# Interface swaps in a minibinder against an Atlantibacter DUF4142 protein

## The starting interface

The starting design was a helical minibinder of 63 residues, modelled against a DUF4142 domain-containing protein from Atlantibacter. All structures and effects described here were computed, and none was confirmed by experiment.

Target sequence: MQKRKTLKSLLAISAIAAMFSTVSVQAQTQTNAAQNSTAGQTASNARLSAGDEKALKDMAQANINEVAAARIALQKAQSSEVKTFAQKMIEDHGGALSKVQAVAQQKGVSLPTEPDAMHKDMAAKLEQQTGDAFDKMYMENAGTKDHEMVLSKLKSDAQNIKDPDVKALADAHIPVVEQHLKSAQQMSTQSGK

Starting binder: MLEKLKNMSYQDLYFYMYNHKEEYASHEVVEELIEELGGLSEDQKEELREYAEVFKNMVKEAQ

Here is the predicted structure of the unmutated complex.
Amino acid sequence: MQKRKTLKSLLAISAIAAMFSTVSVQAQTQTNAAQNSTAGQTASNARLSAGDEKALKDMAQANINEVAAARIALQKAQSSEVKTFAQKMIEDHGGALSKVQAVAQQKGVSLPTEPDAMHKDMAAKLEQQTGDAFDKMYMENAGTKDHEMVLSKLKSDAQNIKDPDVKALADAHIPVVEQHLKSAQQMSTQSGK
Amino acid sequence: MLEKLKNMSYQDLYFYMYNHKEEYASHEVVEELIEELGGLSEDQKEELREYAEVFKNMVKEAQ
Repeated sequence: MQKRKTLKSLLAISAIAAMFSTVSVQAQTQTNAAQNSTAGQTASNARLSAGDEKALKDMAQANINEVAAARIALQKAQSSEVKTFAQKMIEDHGGALSKVQAVAQQKGVSLPTEPDAMHKDMAAKLEQQTGDAFDKMYMENAGTKDHEMVLSKLKSDAQNIKDPDVKALADAHIPVVEQHLKSAQQMSTQSGK
Repeated sequence: MLEKLKNMSYQDLYFYMYNHKEEYASHEVVEELIEELGGLSEDQKEELREYAEVFKNMVKEAQ
């Protein structure tokens, strides 16, 4: 039984991660944030503006939509490249959704929990497709067009955000969505029409 | 034009509007479309109105 050294290494890594998470949260490394932590929390407990709530709901909806479509693609895509893209969509949008949900819960905002009406229709159509037709529909619609729409919506919503935690979420989403869009555009062009 | 749109599925309607986003970058045009189509759910109507706003932003950014 050769488990003792592996267990010690895993425990040490876990302890270090917990310490870093705790230090990062306390803003002791952020000069201005540390001075305003109590005031920022008090402002965060104030009712969010309509723009803040819209931004949270739009981010949640976009992430839910992309995860739902990507789960279908993991099961049905023909191309290994499309499956790899779908796996990345689940990881990135699933992780982003968890962060949006945490902020919304802390601030008392109700979020969507299901794909919107357009993405329910898309899921039904994706379930009817196979092979190259599936891959093309998924990459053109959930990959390219959806990310273009989400990017434009995020940038517009960000102009109306007042809450700093909501702003941080939007600022973190934008570059990730831009990267996803570029990847999808390259793959859709190569997969043809 | 309107007869063509009435025969589309909701997903096909969305992608048609997306491909003609300059035309549908108007809340007035989209409200008229919603009225003419007639069979949309409240969720679908809200989605189309949001698409008009997004299309306005996309058209502005391209200029």

The binder rested its second and fourth helices on a mostly helical site. From helix 2, Tyr14 lay against target Met118 and Met149, and Asp12 formed a salt bridge with target Lys125. From helix 4, Tyr51, Val54, Phe55 and Met58 gathered around target Met149, while Glu50 paired with target Lys54. Each mutant was made from, and compared with, the best design up to that point, called the reference.

## Helix 2 and its flanks

The first swap, Tyr10Phe, removed the hydroxyl from a binder ring that lay against target Ala117 and Met118. When it was tried, binding rose, according to the model. Phe10 kept both contacts and also met target Asp121, to which its backbone made a hydrogen bond, although binder Ser9 lost its bond to target Lys125. The less polar ring may have settled more closely onto this patch. This mutant became the reference.

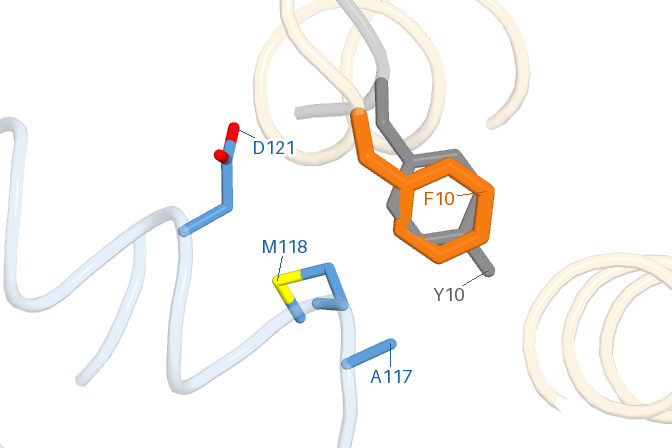
Tyr10Phe beside target Ala117, Met118 and Asp121, with the old side chain in gray, the new one in orange and target residues in blue. Each close-up shows one of several predicted models, with close polar atoms joined by dashes; a bond that most other predictions lack is treated as absent in the text.

Asn19Ala shortened a binder residue that only grazed target Lys145. Introducing it gave a steep decline in predicted binding. The mutant could not be placed reliably on the target, and so faint an original contact did not explain the loss. Asn19 was retained.

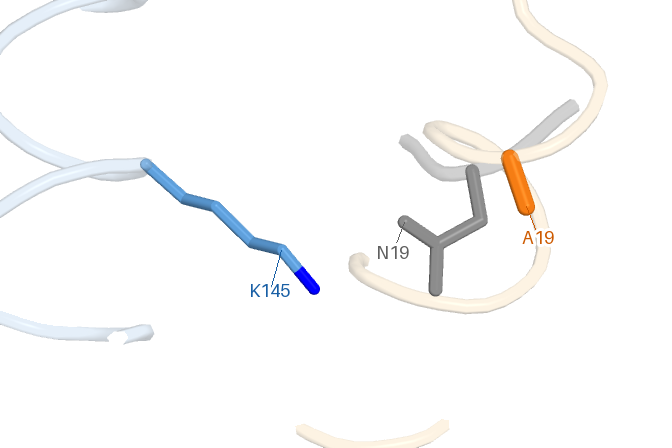
Asn19Ala near target Lys145, with the mutant superimposed on the reference pose.

Tyr18Trp enlarged a binder ring that touched target Lys145 and Met149 and hydrogen-bonded to Glu148. Predicted binding by this mutant trailed that of the reference. Trp18 lay against target Glu148 and Met149, without the hydrogen bond or the Lys145 contact. Binder Phe15 also left target Asn141, though binder Ser9 regained its bond to target Lys125. The bulkier indole probably fitted less well, and Tyr18 stayed.

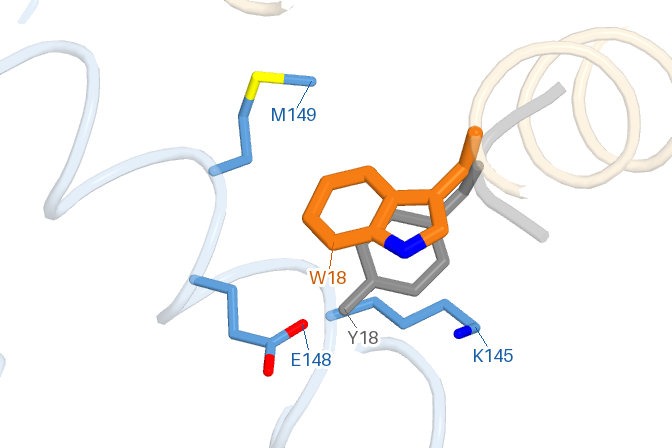
Tyr18Trp with target Lys145, Glu148 and Met149.

## Helix 4 and neighboring helix 3

Asp43Glu lengthened a helix 4 side chain that had no consistent contact with the target. At this edge of the binding region, the swap favored binding in the model. Glu43 touched target Ala117 and hydrogen-bonded to its backbone, while binder Tyr51 lost contact with target Met149. The extra methylene presumably brought the carboxylate within reach of the main chain. The swap was carried forward.

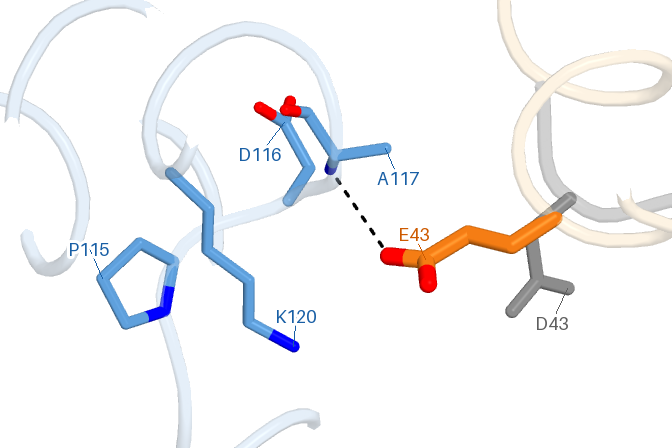
Asp43Glu with target Pro115, Asp116, Ala117 and Lys120.

Glu47Leu replaced a binder carboxylate that hydrogen-bonded to the backbone of target Ala117 and Met118 but sat against the like-charged Asp116. When introduced, it had essentially no effect on predicted binding. Leu47 still touched target Asp116 and Ala117, without the hydrogen bonds. Elsewhere, binder Tyr51 gained target Met118 and Met149, binder Gln11 bonded to target Asn141, and binder Phe10 left target Ala117. Reduced repulsion and the new contacts may have offset the losses. The reference was unchanged.

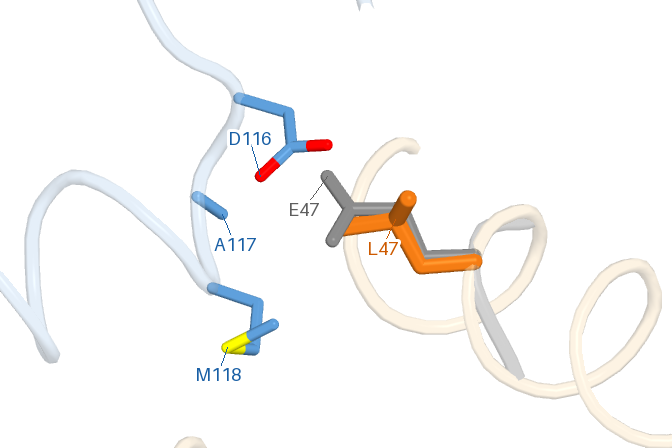
Glu47Leu with target Asp116, Ala117 and Met118, the reference binder overlaid on the new pose.

Glu47Asp kept the charge facing that same stretch of target backbone but shortened the side chain. With this swap, binding dropped sharply, per the model, and no dependable pose emerged. Aspartate may have been too short for the backbone bonds while still repelling target Asp116. Glu47 was kept.

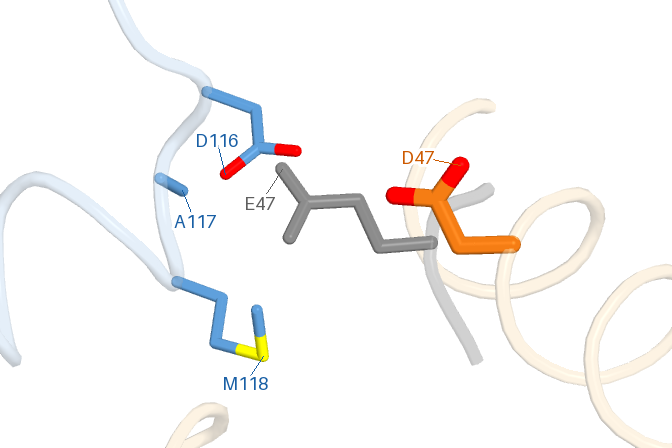
Glu47Asp with target Asp116, Ala117 and Met118.

Glu43Trp put a large aromatic group in place of the binder glutamate bonded to target Ala117. What followed was a large decline in computed binding, with the binder's placement left uncertain. Since aspartate had also done less well than glutamate, the position seemed to reward a hydrogen-bond acceptor with enough reach. The swap was dropped.

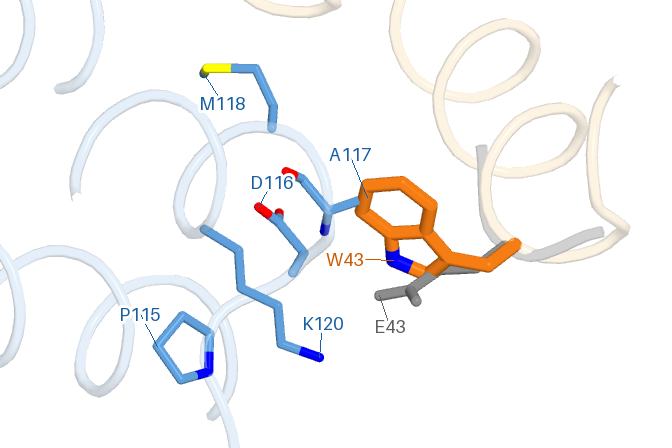
Glu43Trp superimposed on the reference pose, near target Pro115, Asp116, Ala117, Met118 and Lys120.

Glu36Phe changed a residue on binder helix 3 that made no lasting contact with the target. Modelled binding by the mutant fell short of the reference, so Glu36 remained. Phe36 did not engage the target either, and the only gain was between binder Met58 and target Ser152. The contacts did not account for the decline.

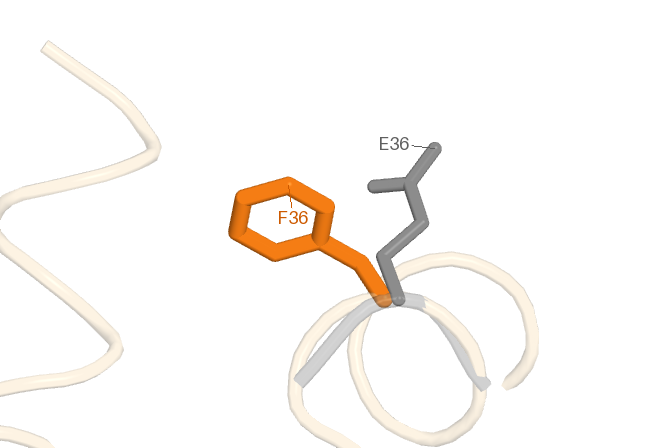
Glu36Phe, with the reference binder overlaid on the new pose and no target residue near enough to draw.

Val54Ala trimmed a helix 4 side chain that rested on target Met149 and Lys153. Within the binding region, this swap was predicted to disfavor binding strongly. Ala54 held on to target Met149 but lost Lys153. New contacts with target Ser152, from the Ala54 backbone and from binder Met58, did not compensate. Valine's two extra methyl groups probably filled space that alanine could not, and Val54 was retained.

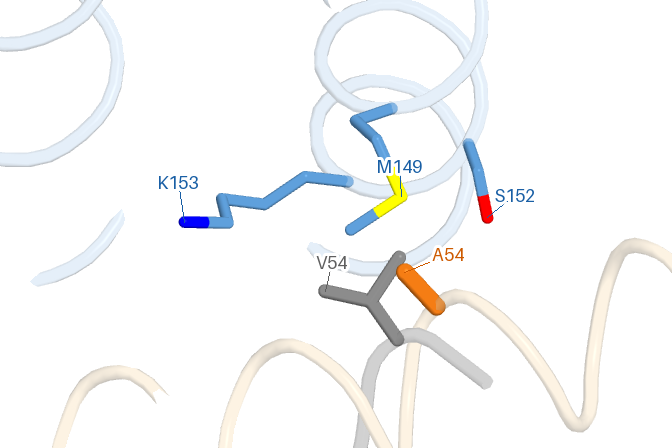
Val54Ala with target Met149, Ser152 and Lys153.

## Around target Met118

Gln11Ser shortened a helix 2 residue that touched target Met118, Asp121, Met122 and Lys125 and bonded to Asp121 through its own backbone. When introduced, it greatly improved predicted binding. Ser11 gave up target Lys125 but added a side-chain hydrogen bond to Asp121. Binder Asp12 now packed against target Lys125, binder Tyr14 bonded to target Asp146, and binder Tyr51 reached target Met118. The small hydroxyl side chain likely let the helix sit closer while satisfying the target carboxylate. This mutant became the reference.

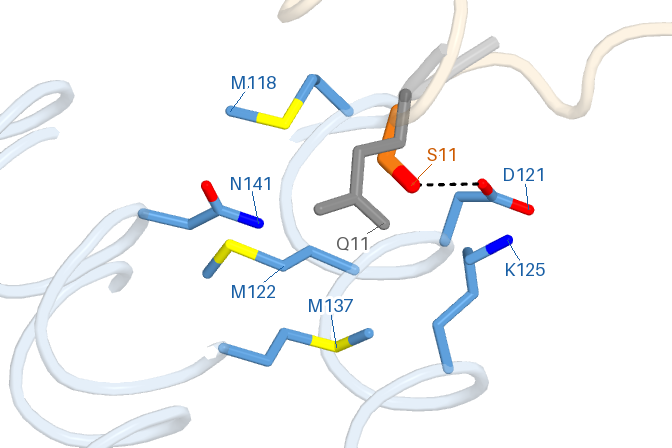
Gln11Ser with target Met118, Asp121, Met122, Lys125, Met137 and Asn141.

Glu47Tyr placed a ring where the binder glutamate bonded to the backbone of target Ala117 and Met118. When it was tried, modelled binding fell steeply. Tyr47 hydrogen-bonded to target Asp116 and touched Met118, but the backbone bonds vanished, as did the contacts just gained by binder Tyr14 and Tyr51. Binder Glu50 came near target Lys153 and the like-charged Asp58. The ring may have pushed the binder out of its seat, and the swap was not kept.

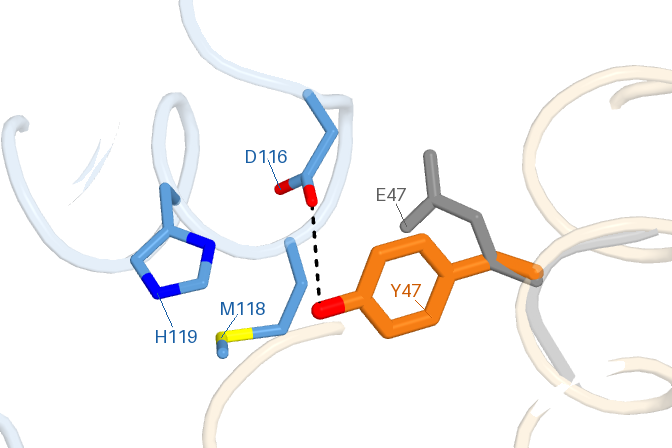
Glu47Tyr with target Asp116, Met118 and His119, the reference binder overlaid on the new pose.

Glu47Val exchanged the same backbone-binding glutamate for a short, branched residue. Its introduction brought a large decline in expected binding, so Glu47 again stayed. Val47 touched only target Asp116, and packing was lost between binder Asp12 and target Lys125 and between binder Met58 and target Ser152. Because leucine had been tolerated, albeit in an earlier reference, the position appeared to need adequate length without aromatic bulk more than it needed charge.

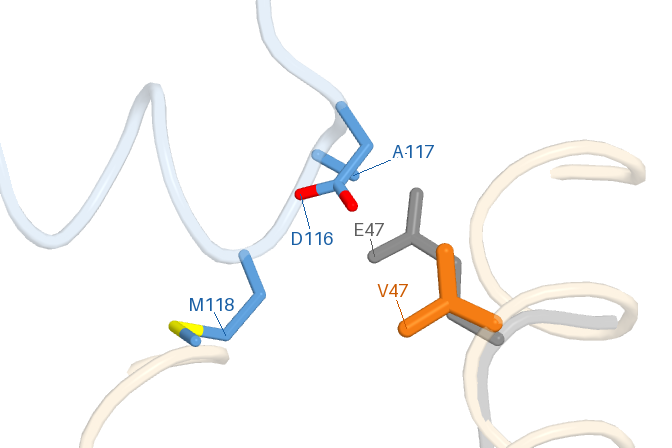
Glu47Val with target Asp116, Ala117 and Met118.

## Along the target helix bearing Met149

Tyr14Val removed a binder ring that spanned target Met118 and Met149 and hydrogen-bonded to Asp146. Predicted binding by this mutant surpassed that of the reference. Val14 touched only target Met118, while neighboring binder Phe15 reached target Met149. Binder Ser11 lost target Met118, and binder Glu50 approached target Asp58. The smaller residue may have made room for Phe15, although the contacts alone did not clearly explain the gain. The swap was carried forward.

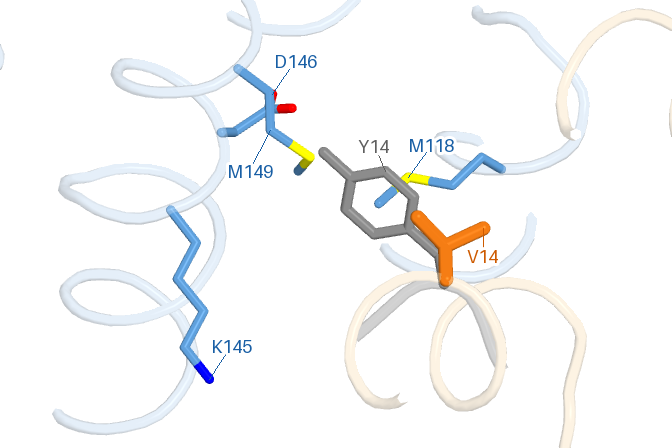
Tyr14Val with target Met118, Lys145, Asp146 and Met149.

Tyr18Leu substituted an aliphatic side chain for the binder ring that lay on target Lys145 and Met149 and bonded to Glu148. In this part of the interface, its computed influence on binding was about neutral. Leu18 preserved the packing without the hydrogen bond. Target Met149 gained binder Val14 but lost binder Phe55, and binder Ser11 returned to target Met118. These shifts apparently balanced, and the reference stood.

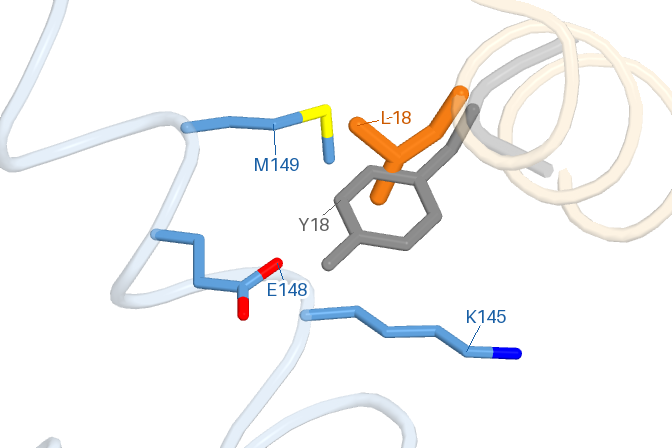
Tyr18Leu with target Lys145, Glu148 and Met149.

Tyr18Phe removed just the hydroxyl that bonded to target Glu148. Once introduced, it left predicted binding about the same, and it was not adopted. Phe18 lay against target Lys145, Glu148 and Met149. Together with the leucine and tryptophan mutants, this suggested that a moderately sized hydrophobic group mattered more here than the hydrogen bond.

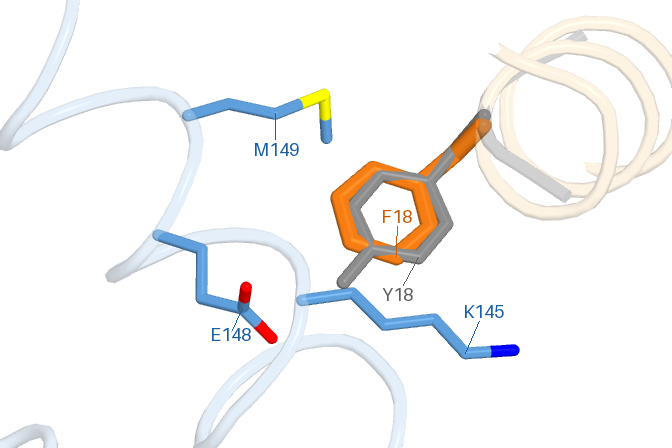
Tyr18Phe with target Lys145, Glu148 and Met149.

Asn57Gln extended a helix 4 amide that hydrogen-bonded to target Ser156. With it in place, binding held steady, according to the model. Gln57 touched target Ser152 and Ser156 without that bond, plausibly an even trade. Asn57 was retained.

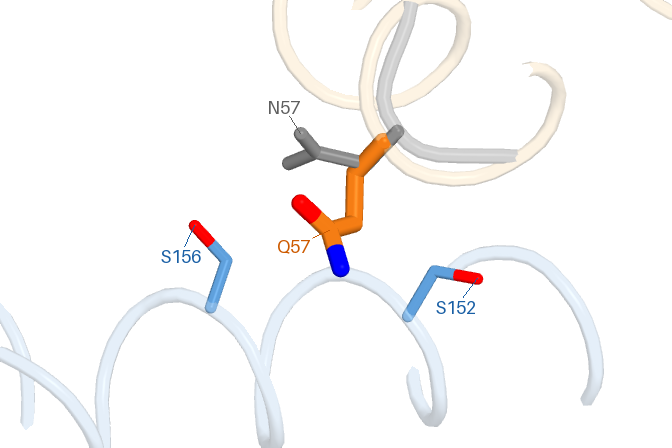
Asn57Gln with target Ser152 and Ser156.

## The whole interface

The best design overall was Tyr10Phe+Gln11Ser+Tyr14Val+Asp43Glu. Its interface was modelled with confidence, and its predicted binding was far better than that of the start.

Final binder: MLEKLKNMSFSDLVFYMYNHKEEYASHEVVEELIEELGGLSEEQKEELREYAEVFKNMVKEAQ

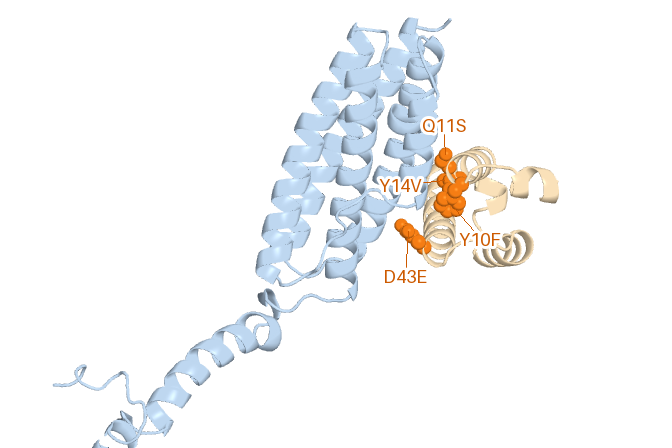
The final complex, with the target in pale blue, the binder in pale orange and side chains that differ from the start as orange spheres.

The predictions favored hydrophobic cover for target Met118 and Met149, supplied by binder Phe10, Val14, Phe15, Tyr18, Tyr51, Val54, Phe55 and Met58. Among the binder positions varied, they preferred phenylalanine to tyrosine at 10, valine to tyrosine at 14 and valine to alanine at 54, while 18 accepted tyrosine, phenylalanine or leucine. Around this core, they favored a small hydrogen-bond donor at binder position 11, facing target Asp121, and glutamates at 43 and 47, reaching the target backbone near Ala117. Leucine was also tolerated at 47. The salt bridges from binder Asp12 and Glu50 persisted but were not tested.

The predictions argued against tryptophan at binder positions 18 and 43, and against short or aromatic side chains at 47. They also disfavored Asn19Ala and Glu36Phe, so residues with little or no target contact could not be assumed free to change.